The binder covers a patch of largely nonpolar strands on its target, bordered by the N-terminus and by loops and helices bearing acidic side chains. The target is a DUF1877 family protein from Rhodocyclaceae, and the binder is an 81-residue minibinder that meets it with helices 1 and 4.

Target sequence: MEFMTCIVSADEDEYSDLAASASPLHEWSGIESPGLDTARLAALHSLLTGDPLHVAMDYCEPVCVVEGDNETLILRIDTSLADALVELDEEALETVAAELAATEAFEGNENGEEGVFELLTALAELAQLAESQGQLLFVWIRIVQD

Starting binder: DDEKFYRLFRFLMAAYYRFRKARKAGEKPDPEETERLLEFLDSLEDDDIFDEIARDHPAFYYQARFIYRKLRKMLKEELSR

Backbone model:
């Protein structure tokens, strides 16, 4: 049993179509985000906005579950996090990546700080794209059974 | 083990979605059902189930804990309306 995770840019009314897709990156602009779970997402949110971690956890909204199988979950990333991502320049990305990699949520991260930096850079670019198109960011999570 | 954790996660997600749909539709769920479900969620804290998930499948634990927290919060809000 494993999770497939990606982050996509989409319109608010597309999240049902997103949930039904087996391969969202084929149809939507997005990034692969292996290992990005809700704890890591909350840690990132908390770091960028200054909200306490338990508050940051509340900002993630589960907006869709595929009925029947309940194998796919769509989370809407709050606009406060998306806005903070848009504002990151290269120096801030390096600083935030270092701080994020040091959090408890990223303990045991195999790719280290460099992997976090690459993820954060890709996510910031996606956030800028979403803003330019008037779109939102969504996390697509699917449980894959062997 | 994997099967019972998977069933728990699917149950929590389905319950969350059902209550979320009802709220968006302006419907008030059955208070008795809401109370029974909240009692069930409270019993999960008394069991070792989350400790087992955290030990065996840490990434699955975070997703399960996340949905559990969201559902619990929503149920408490419904009982207060």

Nothing here is measured: the structures are predicted, and each effect on binding is a computational judgment of the modelled interface. Every variant carries mutations in the binder and is compared with its parent, the incumbent, meaning the best design so far.

In the starting binder, L44 on helix 2 has no steady target contact, while on helix 4 A59 grazes target F3 and Y62 rests on target D37 and A39, its backbone bonding to target T38. What do L44→I, A59→H and Y62→E do together?

The predicted effect is positive, and this variant becomes the incumbent. The pose shifts: H59 meets target F3 and G35 and hydrogen-bonds to target D37, E62 stays against target D37 and A39, and I44 makes no steady contact. Histidine's new bond may contribute, though no mutation is isolated.

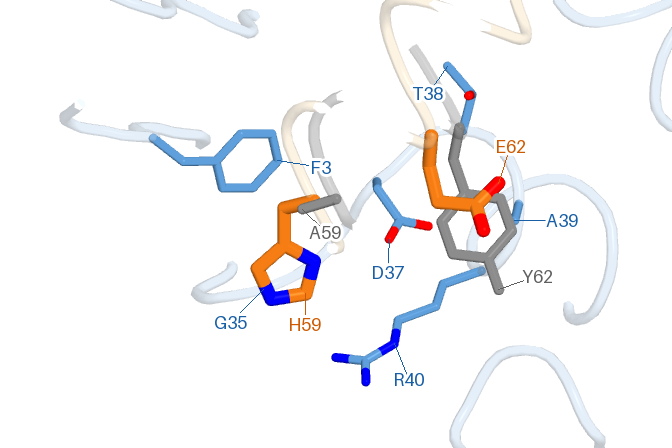
Y62→E and A59→H beside target F3, G35, D37 and A39, with old side chains gray, new ones orange and target residues blue. The close-ups each come from a single predicted structure, whose polar contacts are dashed; the discussion ignores those that don't recur across predictions.

Binder F60 lies against target M1 and I143. What follows from F60→D?

This variant outperforms the incumbent in silico and replaces it. In a shifted pose, D60 touches target F3 and hydrogen-bonds to its backbone. Binder Y6 leaves target E71, gaining contact with target E2 and F3 and a bond to the target M1 backbone. A small hydrogen-bond acceptor seems to suit the target's N-terminal stretch.

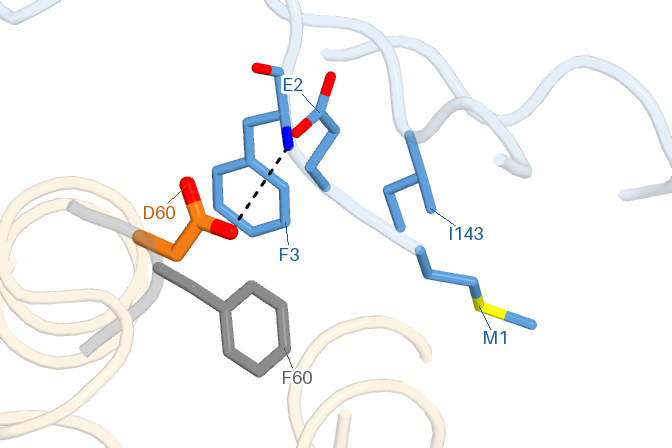
F60→D with target M1, E2, F3 and I143.

With D60 bonded to the backbone of target F3, what does the extra methylene of D60→E do?

It is expected to hurt, so aspartate stays. E60 keeps the bond and also touches target E2, but binder Y6 loses target E2 and F3. Since the charge is unchanged, length probably upsets the local fit.

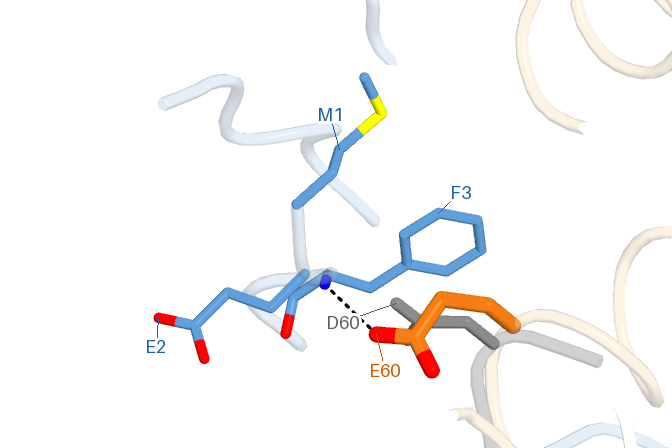
D60→E with target M1, E2 and F3.

On helix 1, F9 contacts target F3 and I143, Y16 bonds to target E61 and touches target P62, and R20 forms a salt bridge with target E61 and bonds to the target P62 backbone. How do F9→L, Y16→W and R20→K fare?

They underperform badly in silico and are dropped. L9 keeps both partners and W16 spreads over target P62, L73 and L75, but K20 merely touches target P62. Neither W16 nor K20 bonds to target E61, a loss that added nonpolar contact may not repay.

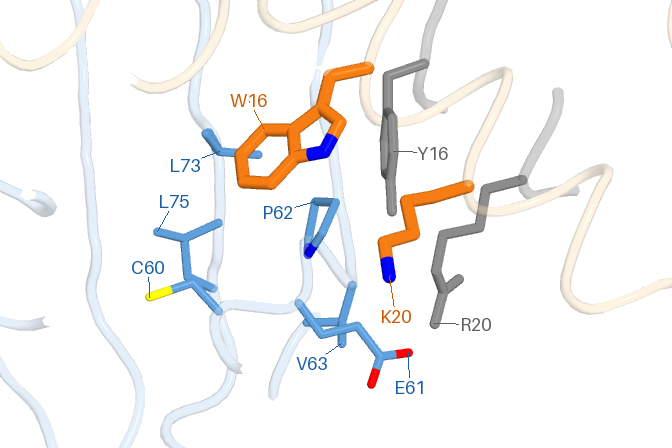
Y16→W and R20→K with target E61, P62, L73 and L75.

Binder E62 sits against target D37 and A39, with a backbone bond to target T38. What happens when E62→Q removes its charge?

The predicted effect is strongly negative, and glutamate stays. The variant cannot be placed reliably on the target. The contacts do not explain this, especially as the starting design docks with a neutral tyrosine here.

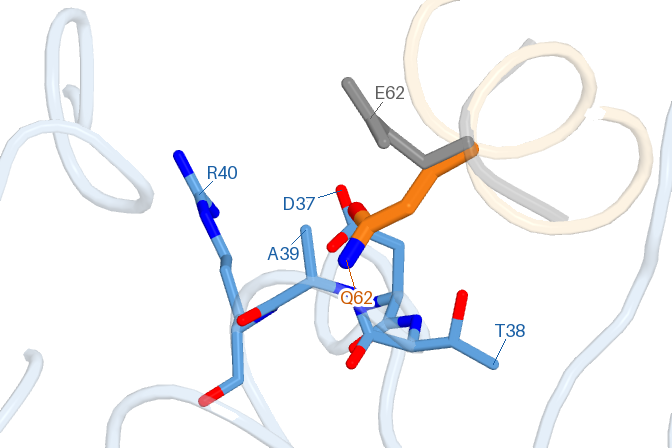
E62→Q laid onto the incumbent's pose, with target D37, T38, A39 and R40.

Binder Y17 covers target C64 and V65, D60 bonds to target F3, and R65 has no steady partner. What comes of Y17→V, D60→M and R65→M?

The variant is expected to be a much weaker binder and is set aside. V17 keeps the same partners and M65 still has none. M60 touches target M1 and I143 without the backbone bond, and binder Y6 loses its bond to target M1. A loosened N-terminal contact is one plausible cause.

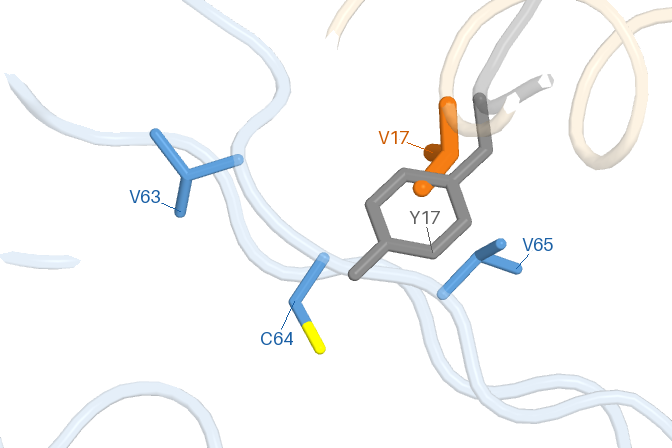
Y17→V with target V63, C64 and V65.

Binder Y6 lies along the target's first three residues and bonds to the target M1 backbone, D60 bonds to target F3, and I67 touches target L73. What is the effect of Y6→F, D60→Y and I67→W?

The combination is expected to hurt greatly, leaving the incumbent in place. No dependable pose emerges. Removing a hydroxyl and a carboxylate could cost two backbone bonds, and the larger rings could crowd the interface.

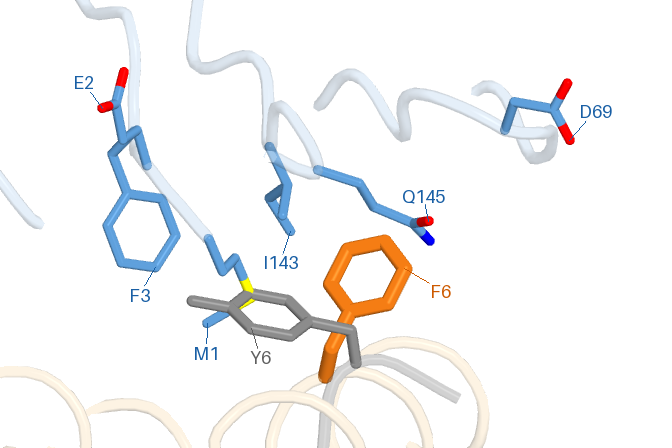
Y6→F with target M1, E2, F3 and I143.

Along helix 4, H59 bonds to target G35 and D37, K70 bonds to the backbone of target D58 and C60 and pairs with target E61, and K73 pairs with target D58. How does a variant with H59→N, K70→Y and K73→H compare?

It underperforms by a wide margin in silico and is discarded. Its placement is uncertain, but losing two positive charges opposite an acidic edge is a likely liability.

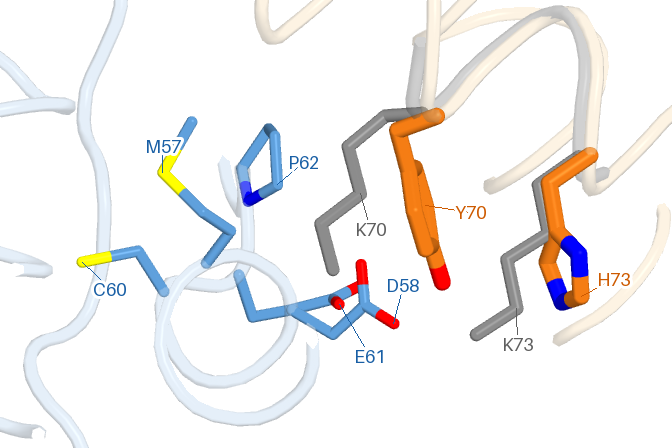
K70→Y and K73→H laid onto the incumbent's pose, with target D58, C60 and E61.

Binder M13 rests on target V65 and L73, I67 also meets target L73, and D60 bonds to target F3. What do M13→D, D60→Y and I67→V bring?

Their predicted effect is sharply negative, with no trustworthy pose, and none is kept. Burying a carboxylate against nonpolar residues is usually costly, though the loss of D60 may matter too.

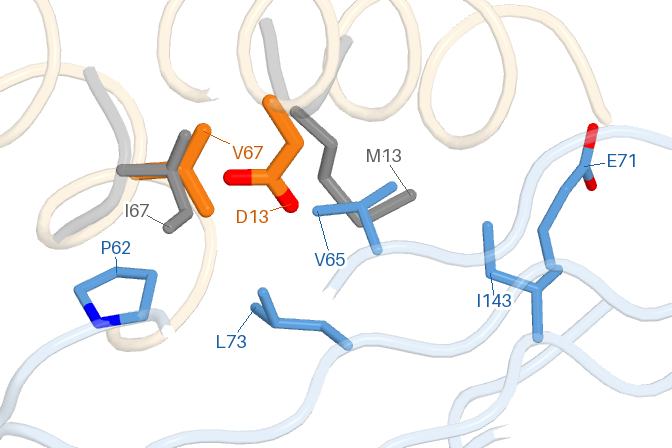
M13→D and I67→V laid onto the incumbent's pose, with target P62, V65 and L73.

Binder F9 touches target F3 and I143, Y17 touches target C64 and V65, and R20 pairs with target E61. What if F9→E, Y17→R and R20→M redistribute the charges on helix 1?

A far weaker binder is expected, and the incumbent stands. The variant finds no reliable docking position, perhaps because two charges now face nonpolar surface while a salt bridge disappears.

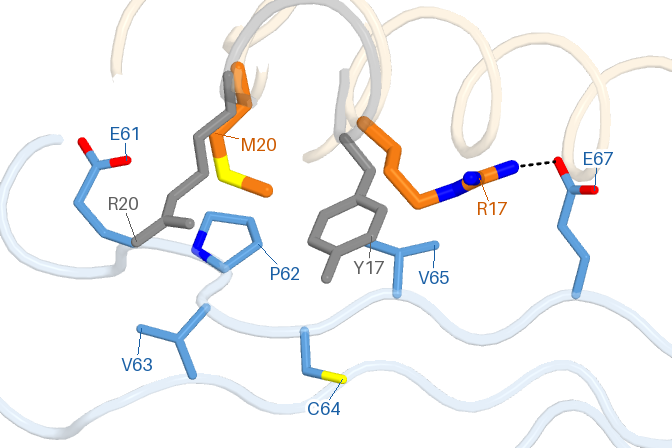
R20→M and Y17→R with target E61, V63, C64 and V65.

Binder Y17 lies on target C64 and V65, while K70 engages target D58, C60 and E61. How do Y17→M and K70→R perform?

The pair outperforms in silico and is carried forward. M17 stretches across target P62, V63, C64 and V65. R70 keeps the target C60 backbone bond and target E61 salt bridge but lets go of target D58. Flexible methionine may follow the strand better while arginine preserves the charge, although their contributions cannot be separated.

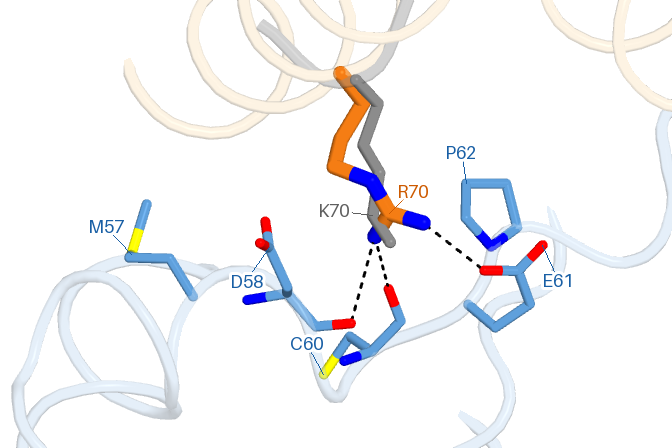
K70→R with target D58, C60 and E61.

Binder Y6 bonds to the target M1 backbone, and Q63 touches target F3 and D37 while bonding to both the backbone and side chain of target T38. What results from Y6→I and Q63→T?

These mutations are expected to hurt substantially and are not retained. I6 touches target M1 and Q145, and T63 reaches only target F3. Both positions lose their hydrogen bonds to the target, which probably accounts for the decline.

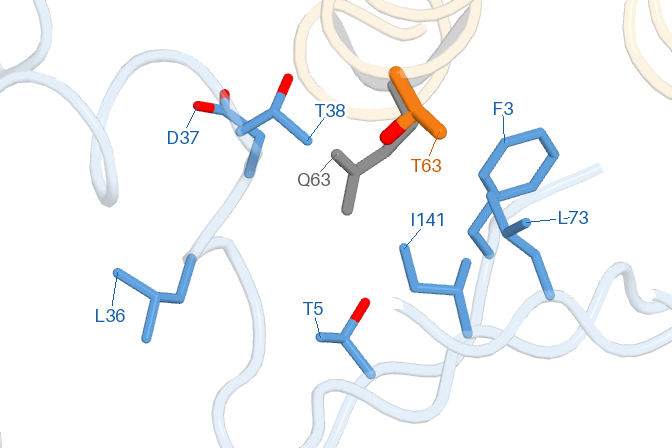
Q63→T with target F3, D37 and T38.

Binder H59 hydrogen-bonds to target D37 and the target G35 backbone. What does H59→G do by itself?

It has a large negative predicted effect, so histidine remains. G59 only brushes target D37, and little changes elsewhere. This suggests that histidine's bonds matter, though glycine may also destabilize helix 4.

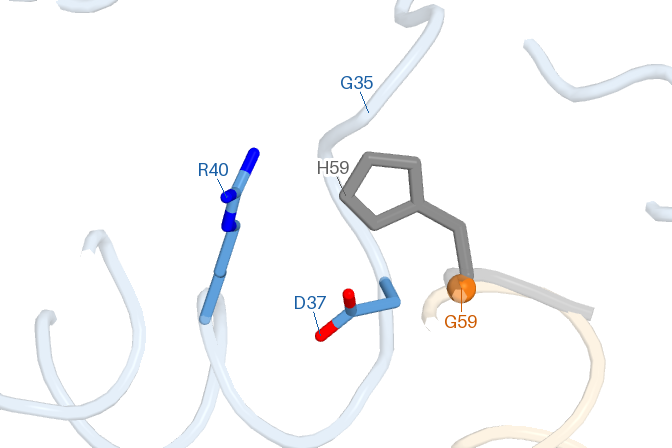
H59→G with target G35, D37 and R40.

Binder Q63 bonds twice to target T38, and R70 holds target C60 and E61. Where do Q63→E and R70→H leave the design?

It underperforms heavily in silico, and the incumbent is unchanged. E63 keeps the bond to the side chain of target T38 but not to its backbone. H70 bonds to the target M57 backbone and touches target D58 and P62, giving up the salt bridge. Either loss could be responsible.

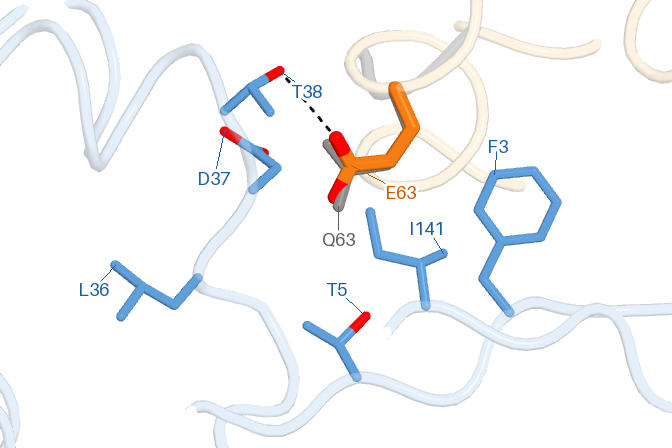
Q63→E with target F3, D37 and T38.

Binder E3 skims target M1, while F66 nestles among target T38, M57, C60, P62 and L75. What about E3→D with F66→Y?

This variant is expected to be a weaker binder and is dropped. D3 remains peripheral, and Y66 keeps the ring's partners while adding a bond to the target C60 backbone. The contacts offer no clear explanation, though stripping water from the hydroxyl might cost more than the bond returns.

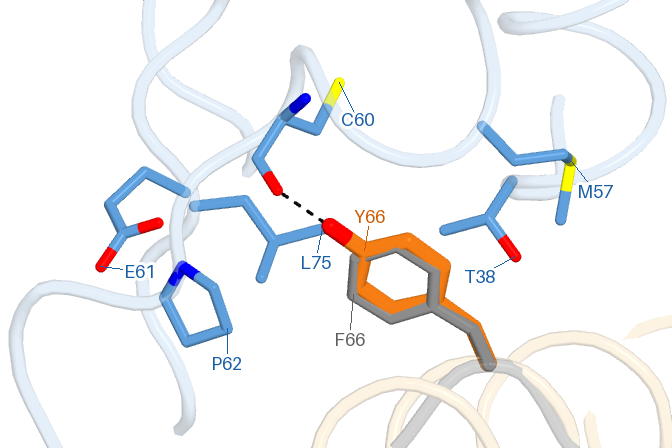
F66→Y with target T38, M57, C60, P62 and L75.

Binder Q63 still meets target F3, D37 and T38. How does Q63→D fare alone?

It is expected to help, and it joins the incumbent. D63 preserves those contacts, including both bonds to target T38, and binder H59 now also rests against target D37. A short acceptor may fit this site more neatly. Charge alone seems insufficient, since glutamate, tested alongside another mutation, misses the backbone bond.

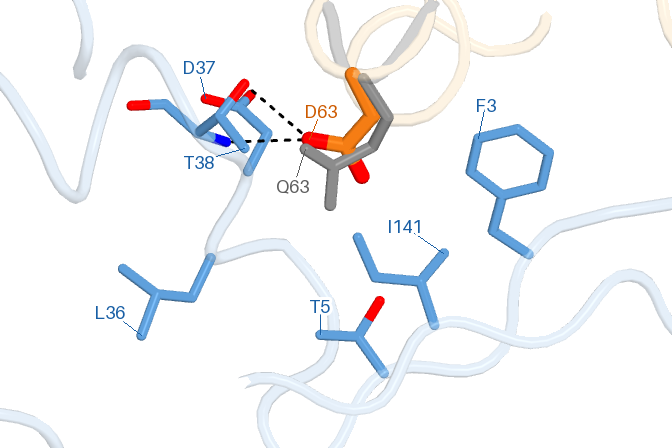
Q63→D with target F3, L36, D37 and T38.

Binder D60 touches target E2 and F3 and bonds to the latter's backbone. What does D60→M do without accompanying mutations?

The predicted effect is negative, and D60 is retained. M60 contacts target M1, E2 and F3 but lacks the bond, while binder Y6 loses its bond to target M1 and its contact with target E2 and F3. Aspartate thus appears to support the tyrosine's placement as well as its own.

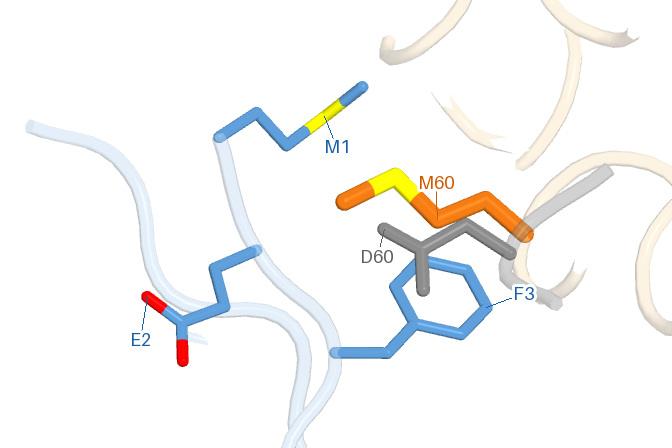
D60→M with target M1, E2 and F3.

On helix 1, R10 touches target N70 and I143, and M13 touches target V65, N70 and L73. What follows from R10→M and M13→A?

The variant is expected to be a stronger binder and becomes the incumbent. M10 lies against target E67, E71 and I143, while A13 hardly reaches target V65. Binder R7 gains a salt bridge with target E71, and binder F9 trades target I143 for target L73. The two mutations may jointly give neighboring side chains room to settle.

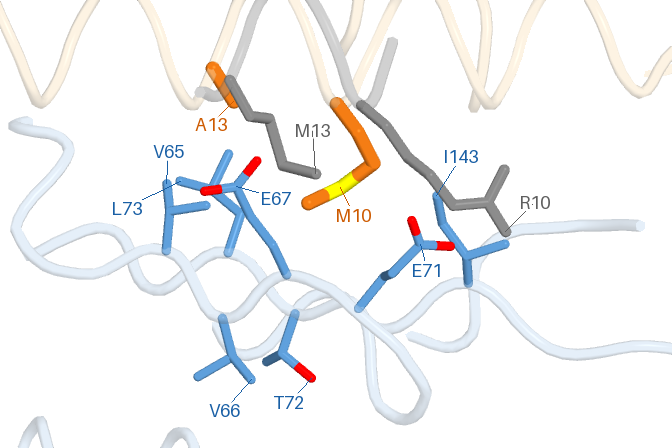
R10→M and M13→A with target V65, E67, E71, L73 and I143.

That variant is the best overall, and it far outperforms the starting design in silico. It carries R10→M, M13→A, Y17→M, L44→I, A59→H, F60→D, Y62→E, Q63→D and K70→R.

Final binder: DDEKFYRLFMFLAAAYMRFRKARKAGEKPDPEETERLLEFLDSIEDDDIFDEIARDHPHDYEDARFIYRRLRKMLKEELSR

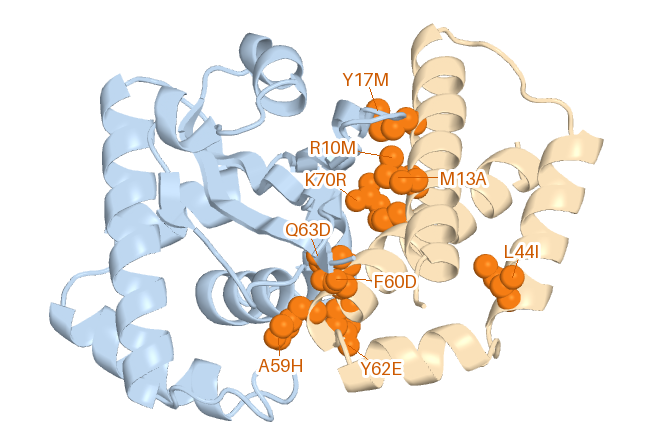
The final complex, with the target pale blue, the binder pale orange and side chains that differ from the start as orange spheres.

Against this target, the predictions favor precisely sized polar side chains around a nonpolar center. The clearest evidence comes from single mutations on binder helix 4: histidine at 59 for target G35 and D37, aspartate at 60 for the target F3 backbone, aspartate at 63 for target T38, and glutamate over glutamine at 62.

Combined mutations support the rest less directly. The favored binder keeps Y6 at the target's N-terminus, sets nonpolar F9, M10, M17, F66 and I67 against the strands, and accommodates a small alanine at 13. Binder Y16, R20 and R70 converge on target E61, while binder K73 pairs with target D58. The predictions disfavor longer side chains at binder position 60, glycine at 59, and combinations that put charges at 9, 13 or 17 or strip the positive charges facing the target's acidic edge.